# Reading the interface of a minibinder against a DUF2577 protein

The surface this minibinder covered on its target, a DUF2577 domain-containing protein from Bacillota, ran from an N-terminal helix across a loop and onto several strands. Much of it was hydrophobic, with polar and charged groups scattered among the nonpolar side chains.

Target sequence: MSSLLDLIKAAGTDAVNASNPVNILFGEILTVNPLSVKVDQRFTLPEDFLIVPEGVTNYEVDLQHTHQYTDNGSASNTSEALTSKIVIRSGLAPGDRVLMLKVQGGQRYVILDKVVTTL

Starting binder, 89 residues: GLSEKEAEKIIESDPELKEESKNFNGLSVIILVYIREKGEGVSAEEFKERLVEKFKDAYKAIKKAGLDIPDFDEEIVKKAFDKLIKKLQ

Co-folded model of the target and the binder:
Amino acid sequence: MSSLLDLIKAAGTDAVNASNPVNILFGEILTVNPLSVKVDQRFTLPEDFLIVPEGVTNYEVDLQHTHQYTDNGSASNTSEALTSKIVIRSGLAPGDRVLMLKVQGGQRYVILDKVVTTL
Amino acid sequence: GLSEKEAEKIIESDPELKEESKNFNGLSVIILVYIREKGEGVSAEEFKERLVEKFKDAYKAIKKAGLDIPDFDEEIVKKAFDKLIKKLQ
């Protein structure tokens, strides 16, 4: 009991208020610009109700470059390399299923993670 | 594919999980996600590390949104998950 209660306290933003239990839910991303999420009970949350941690956002890096080299005592450059951005982390996309945490009496919801499915 | 029904059955069959579910809406969701990922080859340790990382990210985002919450304590979450995994093995 104490260990799972400790998890509830660590996960909940309103842990000092014992009348507000921890709520973890499934959601489905409907749109991404603007962001909207359908929650288990068929209601849709617009962007203003959502908290999006950095770990579920899109992150790409631009590594486009050339190299200099010497050919017969003269400097030269290679062709450009890595002309497309490298995707480090894909963000949310329509149809993604997500694990969500309900915050402070249901006014805000945090997207915890994309759920791995057996597609 | 696992169902919430199977996760609820696990909770109902374990008195400690049943008692804790009274204050933890969505315990079945965490159980379902773990069992599904285990079926796809994710180890308990991998799942634990990912869960901890996601909760840490969530705490940062909640604080950034201006909410006053306790600091994230990684060791408490790890210990709680280890206890849960023992019950699910």

All structures and binding outcomes here were computed predictions, with nothing measured. At each step, a script mutated the best binder so far, called the parent sequence, and the variant was compared with that parent.

## Helix 4 and the target's Asp113

Step 1 made K54E in the binder's helix 4, where Lys54 lay against target Asp113 and formed a salt bridge with it. Binding was predicted to be far worse, and no reliable bound arrangement emerged. Putting one carboxylate beside another probably turned attraction into repulsion.

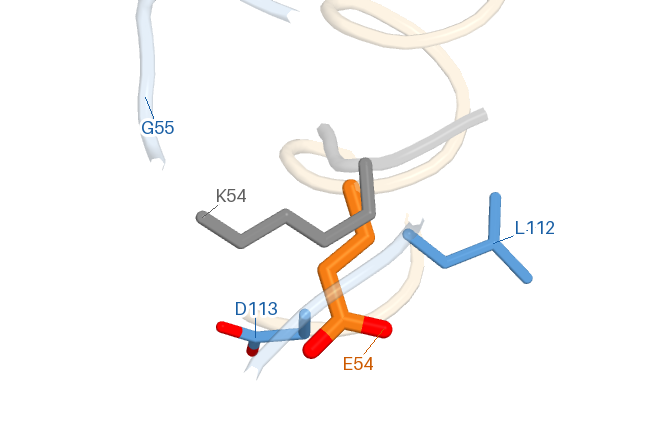
K54E beside target Gly55, Leu112 and Asp113, with the old side chain gray, the new one orange and target residues blue. Here and below, any dashes link polar atoms that lie close in one sampled model; the description keeps to bonds found in a majority of the models.

Step 2 combined K54S, D57S and I62V. Besides Lys54's salt bridge, this involved Asp57, which grazed target Pro53 and Gly55, and Ile62, which rested on target Val103 and Val110. The set was predicted to impair binding severely, again leaving the placement uncertain. Serine could not replace the lysine's charge, a plausible cause, though the other two mutations may have contributed.

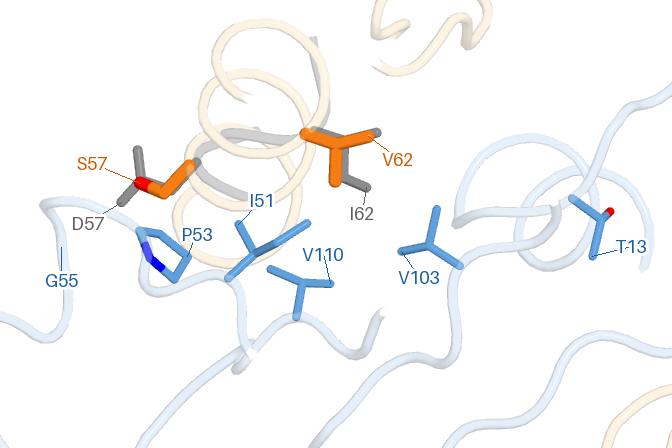
I62V and D57S near target Ile51, Pro53, Gly55, Val103 and Val110.

## Around the rim of the interface

Step 3 introduced N23Y, Y59F and V77A. Binder Asn23 only brushed target Pro21 and Val22. Tyr59 contacted target Ala10 and Ala11 and hydrogen-bonded to their backbone, while Val77 sat against target Leu7. The variant was predicted to bind better and became the parent sequence.

Tyr23 spread across target Leu5, Val16, Asn17 and Ala18, and its backbone hydrogen-bonded to that of Val22. Phe59 kept the Ala11 contact without the hydroxyl's bonds. Ala77 still met Leu7, now joined by binder Ile76 and Phe81. The broad tyrosine ring and a closer fit along the target helix could both have helped, but neither was tested alone.

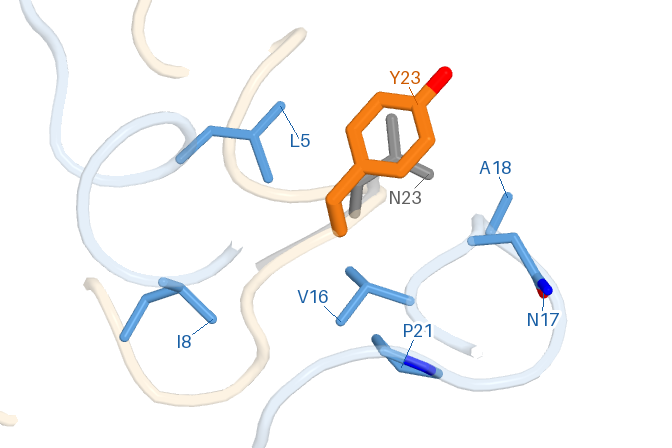
N23Y among target Leu5, Ile8, Val16, Asn17, Ala18 and Pro21.

Step 4 tried A61V, at a binder alanine that touched target Pro53. Predicted binding fell sharply, and the complex could not be modelled with confidence. The branched valine may have been too bulky for the gap.

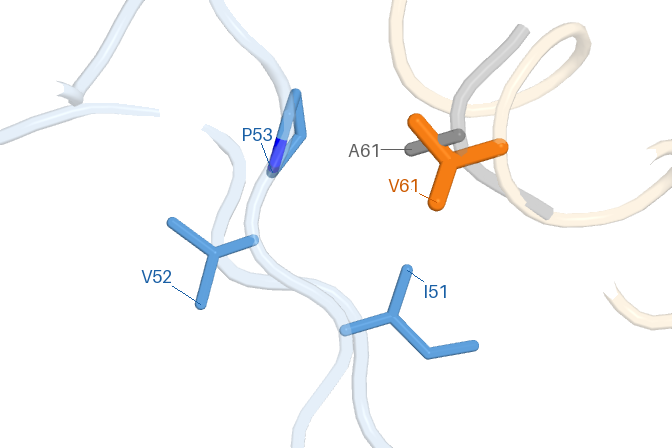
A61V next to target Ile51, Val52 and Pro53.

## The binder's loop and helix 3

Step 5 was N25L. Binder Asn25 contacted target Pro21 and Asn23, hydrogen-bonded to the latter, and paired its backbone with those of Val22 and Ile24. The mutation was predicted to impair binding. Leu25 kept only the Pro21 contact, and binder Val33 came away from target Phe26. Leucine has a backbone too, so the lost pairing suggested that asparagine helped hold this loop in shape.

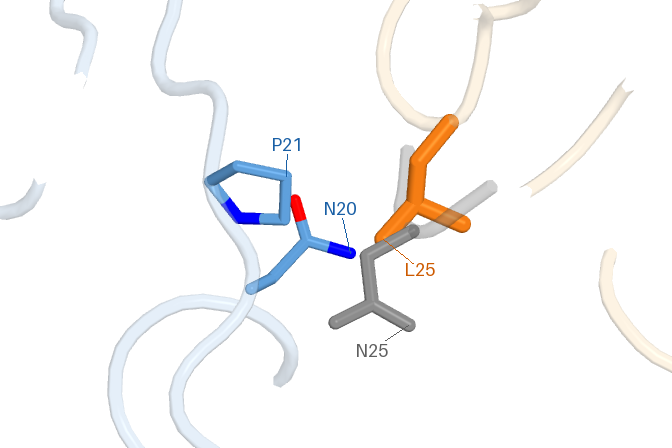
N25L near target Asn20 and Pro21, with the old binder overlaid on the new pose.

In step 6, V29K replaced a helix 3 valine lying on target Ile24 and Phe26. This was predicted to improve binding and was carried forward. Lys29 retained both contacts and added target Leu25, while binder Leu27 picked up target Leu4. No salt bridge appeared, so the benefit probably came from lysine's long hydrocarbon stem covering more of the strand.

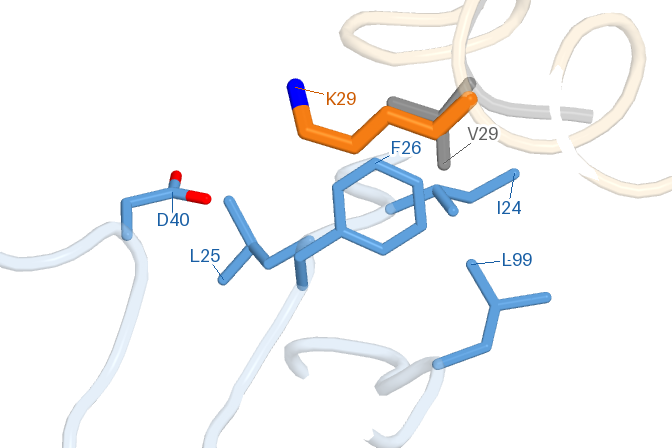
V29K with target Ile24, Leu25, Phe26, Asp40 and Leu99.

## Helices 2, 4 and 5

Step 7 made E16T in helix 2, where binder Glu16 had no lasting contact with the target. Predicted binding was essentially unchanged, and the parent stayed. Thr16 also made no consistent contact, which likely explained the indifference.

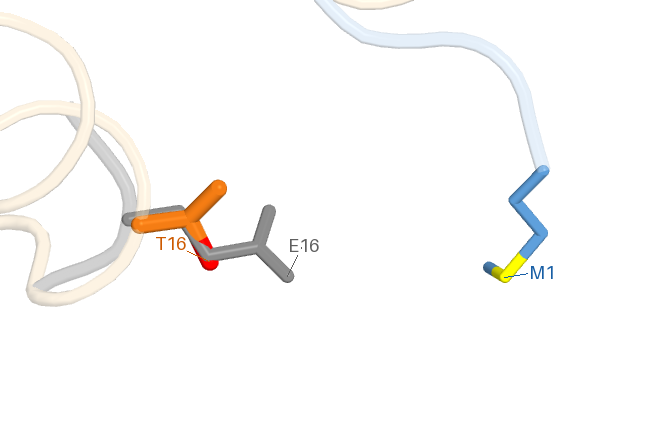
E16T, with target Met1 shown.

Step 8 tested F55L, at a helix 4 phenylalanine pressed against target Leu112. The variant was predicted to bind much worse. Leu55 scarcely reached Leu112, and the binder shifted. Its Ile30 and Tyr34 found target Leu101 and Leu99, respectively, but its Tyr23 lost target Asn17, Ala18 and the backbone bond to Val22. The phenyl ring apparently helped seat the whole binder, a job that hydrophobicity alone did not do.

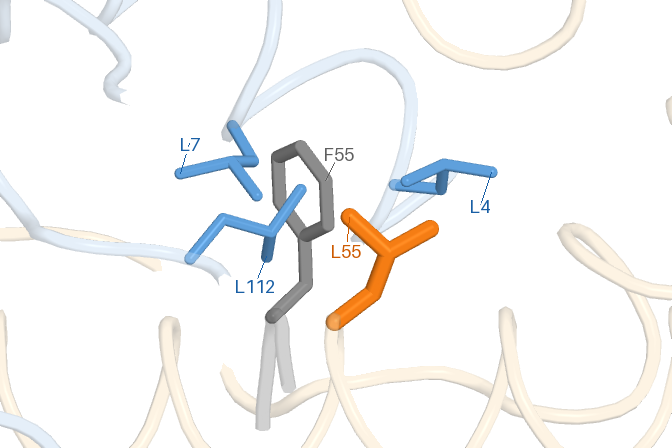
F55L near target Leu4, Leu7 and Leu112.

Step 9 brought L84F to helix 5, where binder Leu84 skimmed target Leu4. The prediction showed no real change in binding, so the mutation was not kept. Phe84 made fuller contact with Leu4, and binder Phe24 gained target Leu5. The contacts did not explain why this brought no benefit.

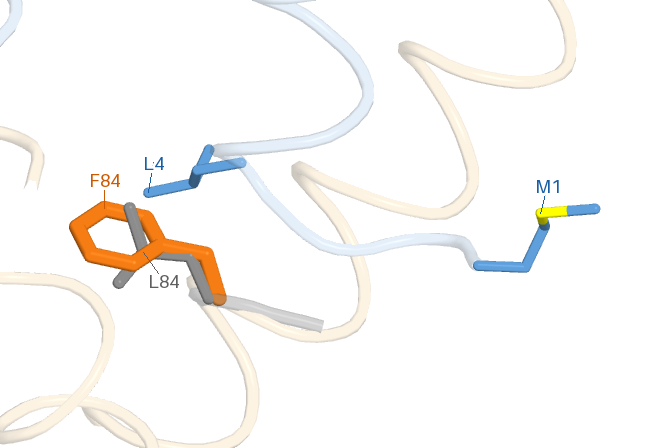
L84F beside target Met1 and Leu4.

## Helix 3 and the target's strands

Step 10 combined K29E, D57A and F59L. Binder Lys29 spanned target Ile24, Leu25 and Phe26, Asp57 lightly touched target Pro53 and Gly55, and Phe59 lay on target Ala11. Together they were predicted to impair binding greatly.

Glu29 held only Phe26, Ala57 grazed Pro53, and Leu59 still met Ala11. Binder Arg36 lost a hydrogen bond to the backbone of target Thr118, although it now lay against that residue. A shorter, acidic side chain at 29 may have covered the strand poorly, but the smaller residues at 57 and 59 could also have mattered.

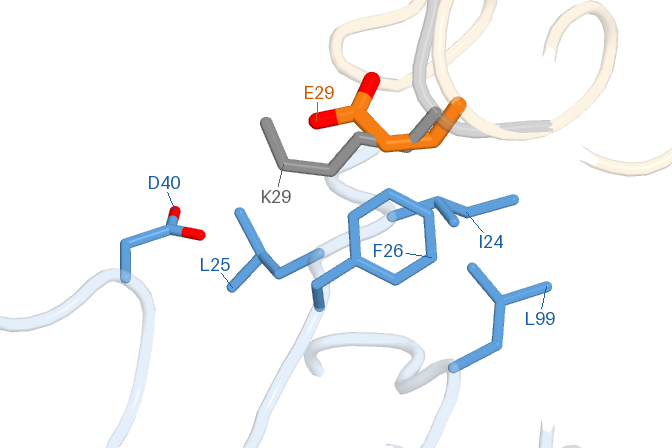
K29E with target Ile24, Leu25, Phe26, Asp40 and Leu99.

Step 11 made I30V, E37Q and L67A, at binder residues touching target Ile24, Val116 and Gln104, respectively. This variant was predicted to bind worse. Val30 reached Ile24, Leu25 and Phe26, Gln37 added a hydrogen bond to the Val116 backbone, and Ala67 fell out of contact. Meanwhile, binder Lys29 lost Ile24 and Leu25, and binder Leu27 lost target Leu4. The new contacts may simply have displaced more useful ones.

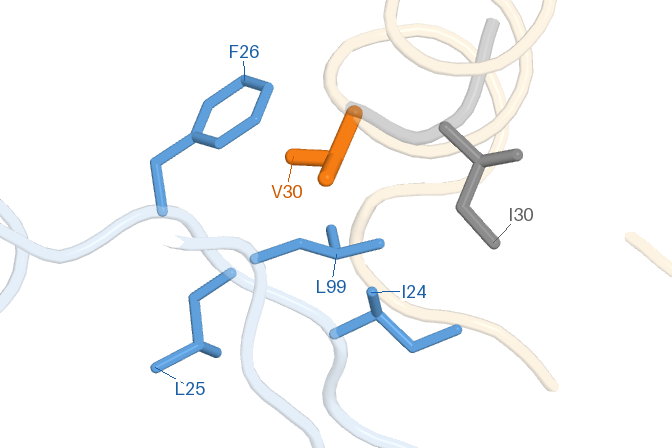
I30V near target Ile24, Leu25, Phe26 and Leu99.

Step 12 grouped L27K, V33A and F55Y. Binder Leu27 had contacted target Leu4, Val33 target Phe26 and Val115, and Phe55 target Leu112. A large loss of binding was predicted, and the binder adopted a different pose.

Lys27 formed a salt bridge with target Asp40, while Ala33 only brushed target Leu119. Tyr55 hydrogen-bonded to the backbone of target Ile8 and touched Gly12, Leu101 and Leu112. Shrinking or adding polarity to three hydrophobic residues probably undermined the original fit, with no single culprit identifiable.

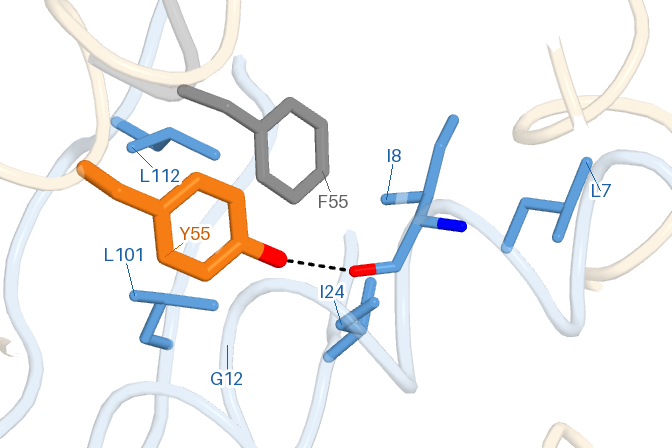
F55Y among target Leu7, Ile8, Gly12, Ile24, Leu101 and Leu112.

Step 13 applied L17A, I30L and D57N. Binder Leu17 had no persistent target contact, Ile30 rested on target Ile24, and Asp57 grazed target Pro53 and Gly55. Binding was predicted to worsen. Ala17 remained out of contact, Asn57 brushed Pro53, and Leu30 touched target Leu4 as well as Ile24. Binder Leu27 lost Leu4, and Arg36 lost its bond to the target Thr118 backbone. Helix 3 may have settled less favorably, or Ala17 may have loosened the binder's own fold.

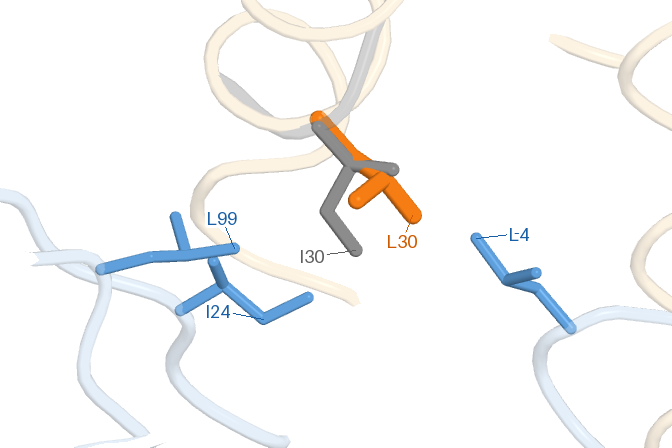
I30L beside target Leu4, Ile24 and Leu99.

## The target's N-terminal helix and adjoining loop

Step 14 was I76E, at a helix 5 isoleucine that lay against target Asp6 in this parent. It was predicted to improve binding, and the variant became the parent sequence.

Glu76 hydrogen-bonded to target Ser2. Binder Phe24, Ile30 and Phe59 gained target Leu5, Leu4 and Leu7, respectively, while binder Leu27 lost Leu4 and Ile62 lost target Val110. A carboxylate likely suited the polar start of the target helix better than isoleucine did, and may have helped position the hydrophobic contacts beyond it.

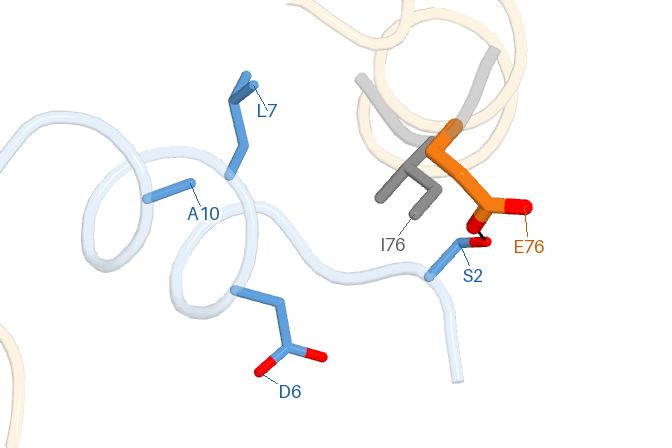
I76E near target Ser2, Asp6, Leu7 and Ala10.

Step 15 applied N25L to this newer parent, whose Asn25 still touched target Pro21, hydrogen-bonded to Asn23 and paired with the Val22 and Ile24 backbones. Here it was predicted to bind far worse. Leu25 had no stable contact, and distant hydrogen bonds vanished too, from binder Glu20 to target Ser3 and from binder Lys54 to the target Gly55 backbone. Both tests pointed to Asn25 as an anchor for the pose.

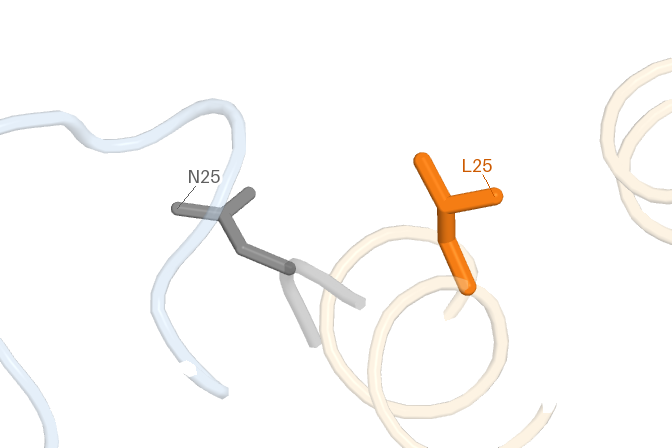
N25L, with the old binder overlaid on the new pose and no target residue near enough to draw.

Step 16 combined Y23W, L67F and A80I. Binder Tyr23 covered target Leu5, Asn17 and Ala18 and bonded to the Val22 backbone. Leu67 skimmed target Val103, Gln104 and Gly105, and Ala80 met target Ser3. The trio was predicted to impair binding heavily.

Trp23 kept most of tyrosine's contacts, trading Ala18 for Val16. Phe67 reached target Val103, Gly106 and Arg108, and Ile80 touched target Ser2, Ser3 and Leu4. However, binder Glu20 lost target Ser3 and Leu5, and Ile30 lost Leu4. Three larger side chains together may have crowded the target helix out of position.

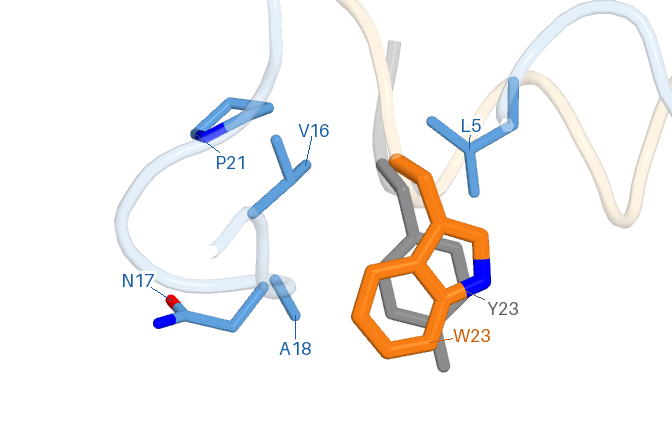
Y23W with target Leu5, Val16, Asn17, Ala18 and Pro21.

## The target's C-terminal tail

Step 17 made R36A, at a helix 3 arginine resting against target Thr117. Much weaker binding was predicted. Ala36 made no lasting contact, binder Asn25 lost its backbone bond to target Ile24, and Lys29 lost Ile24 and Leu25. Binder Ile30 and Ile31 found new hydrophobic partners, suggesting that helix 3 had slipped without arginine's long reach to brace it.

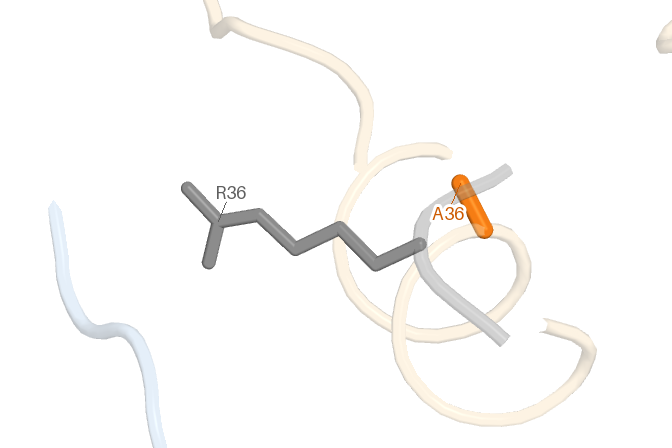
R36A, with the old binder overlaid on the new pose and no target residue within drawing range.

## The whole interface

The best design came from step 14 and carried N23Y, V29K, Y59F, I76E and V77A. It was predicted to bind far better than the starting binder, with a confidently modelled interface.

Final binder: GLSEKEAEKIIESDPELKEESKYFNGLSKIILVYIREKGEGVSAEEFKERLVEKFKDAFKAIKKAGLDIPDFDEEEAKKAFDKLIKKLQ

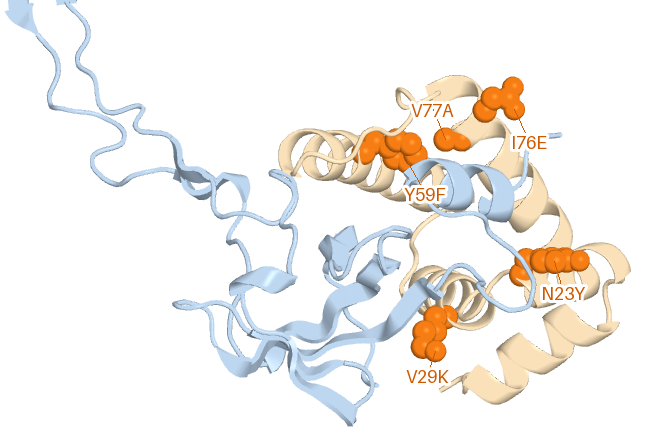
The final complex, with the target pale blue, the binder pale orange and the side chains that differ from the start as orange spheres.

The predictions favored a hydrophobic center, with binder Phe24, Phe55, Phe59 and Phe81 against the target helix around Leu4, Leu7, Ile8 and Ala11, and Phe55 also reaching target Leu112. Binder Ile30, Leu32 and Val33 covered the target strand at Ile24 and Phe26, alongside the long stem of Lys29. Around that center, they favored asparagine at binder position 25 for strand pairing, lysine at 54 facing target Asp113, arginine at 36 along the target's tail, and glutamate at 76 beside target Ser2. A small alanine suited position 61, while Tyr23, Phe59 and Ala77 were supported only as a group.

The predictions argued against an acid facing target Asp113, leucine at binder position 25 or 55, extra bulk against target Pro53, and alanine at binder position 36. Added contacts were a poor guide by themselves, since several variants gained them while disturbing the loop and helix contacts that appeared to hold the binder in place.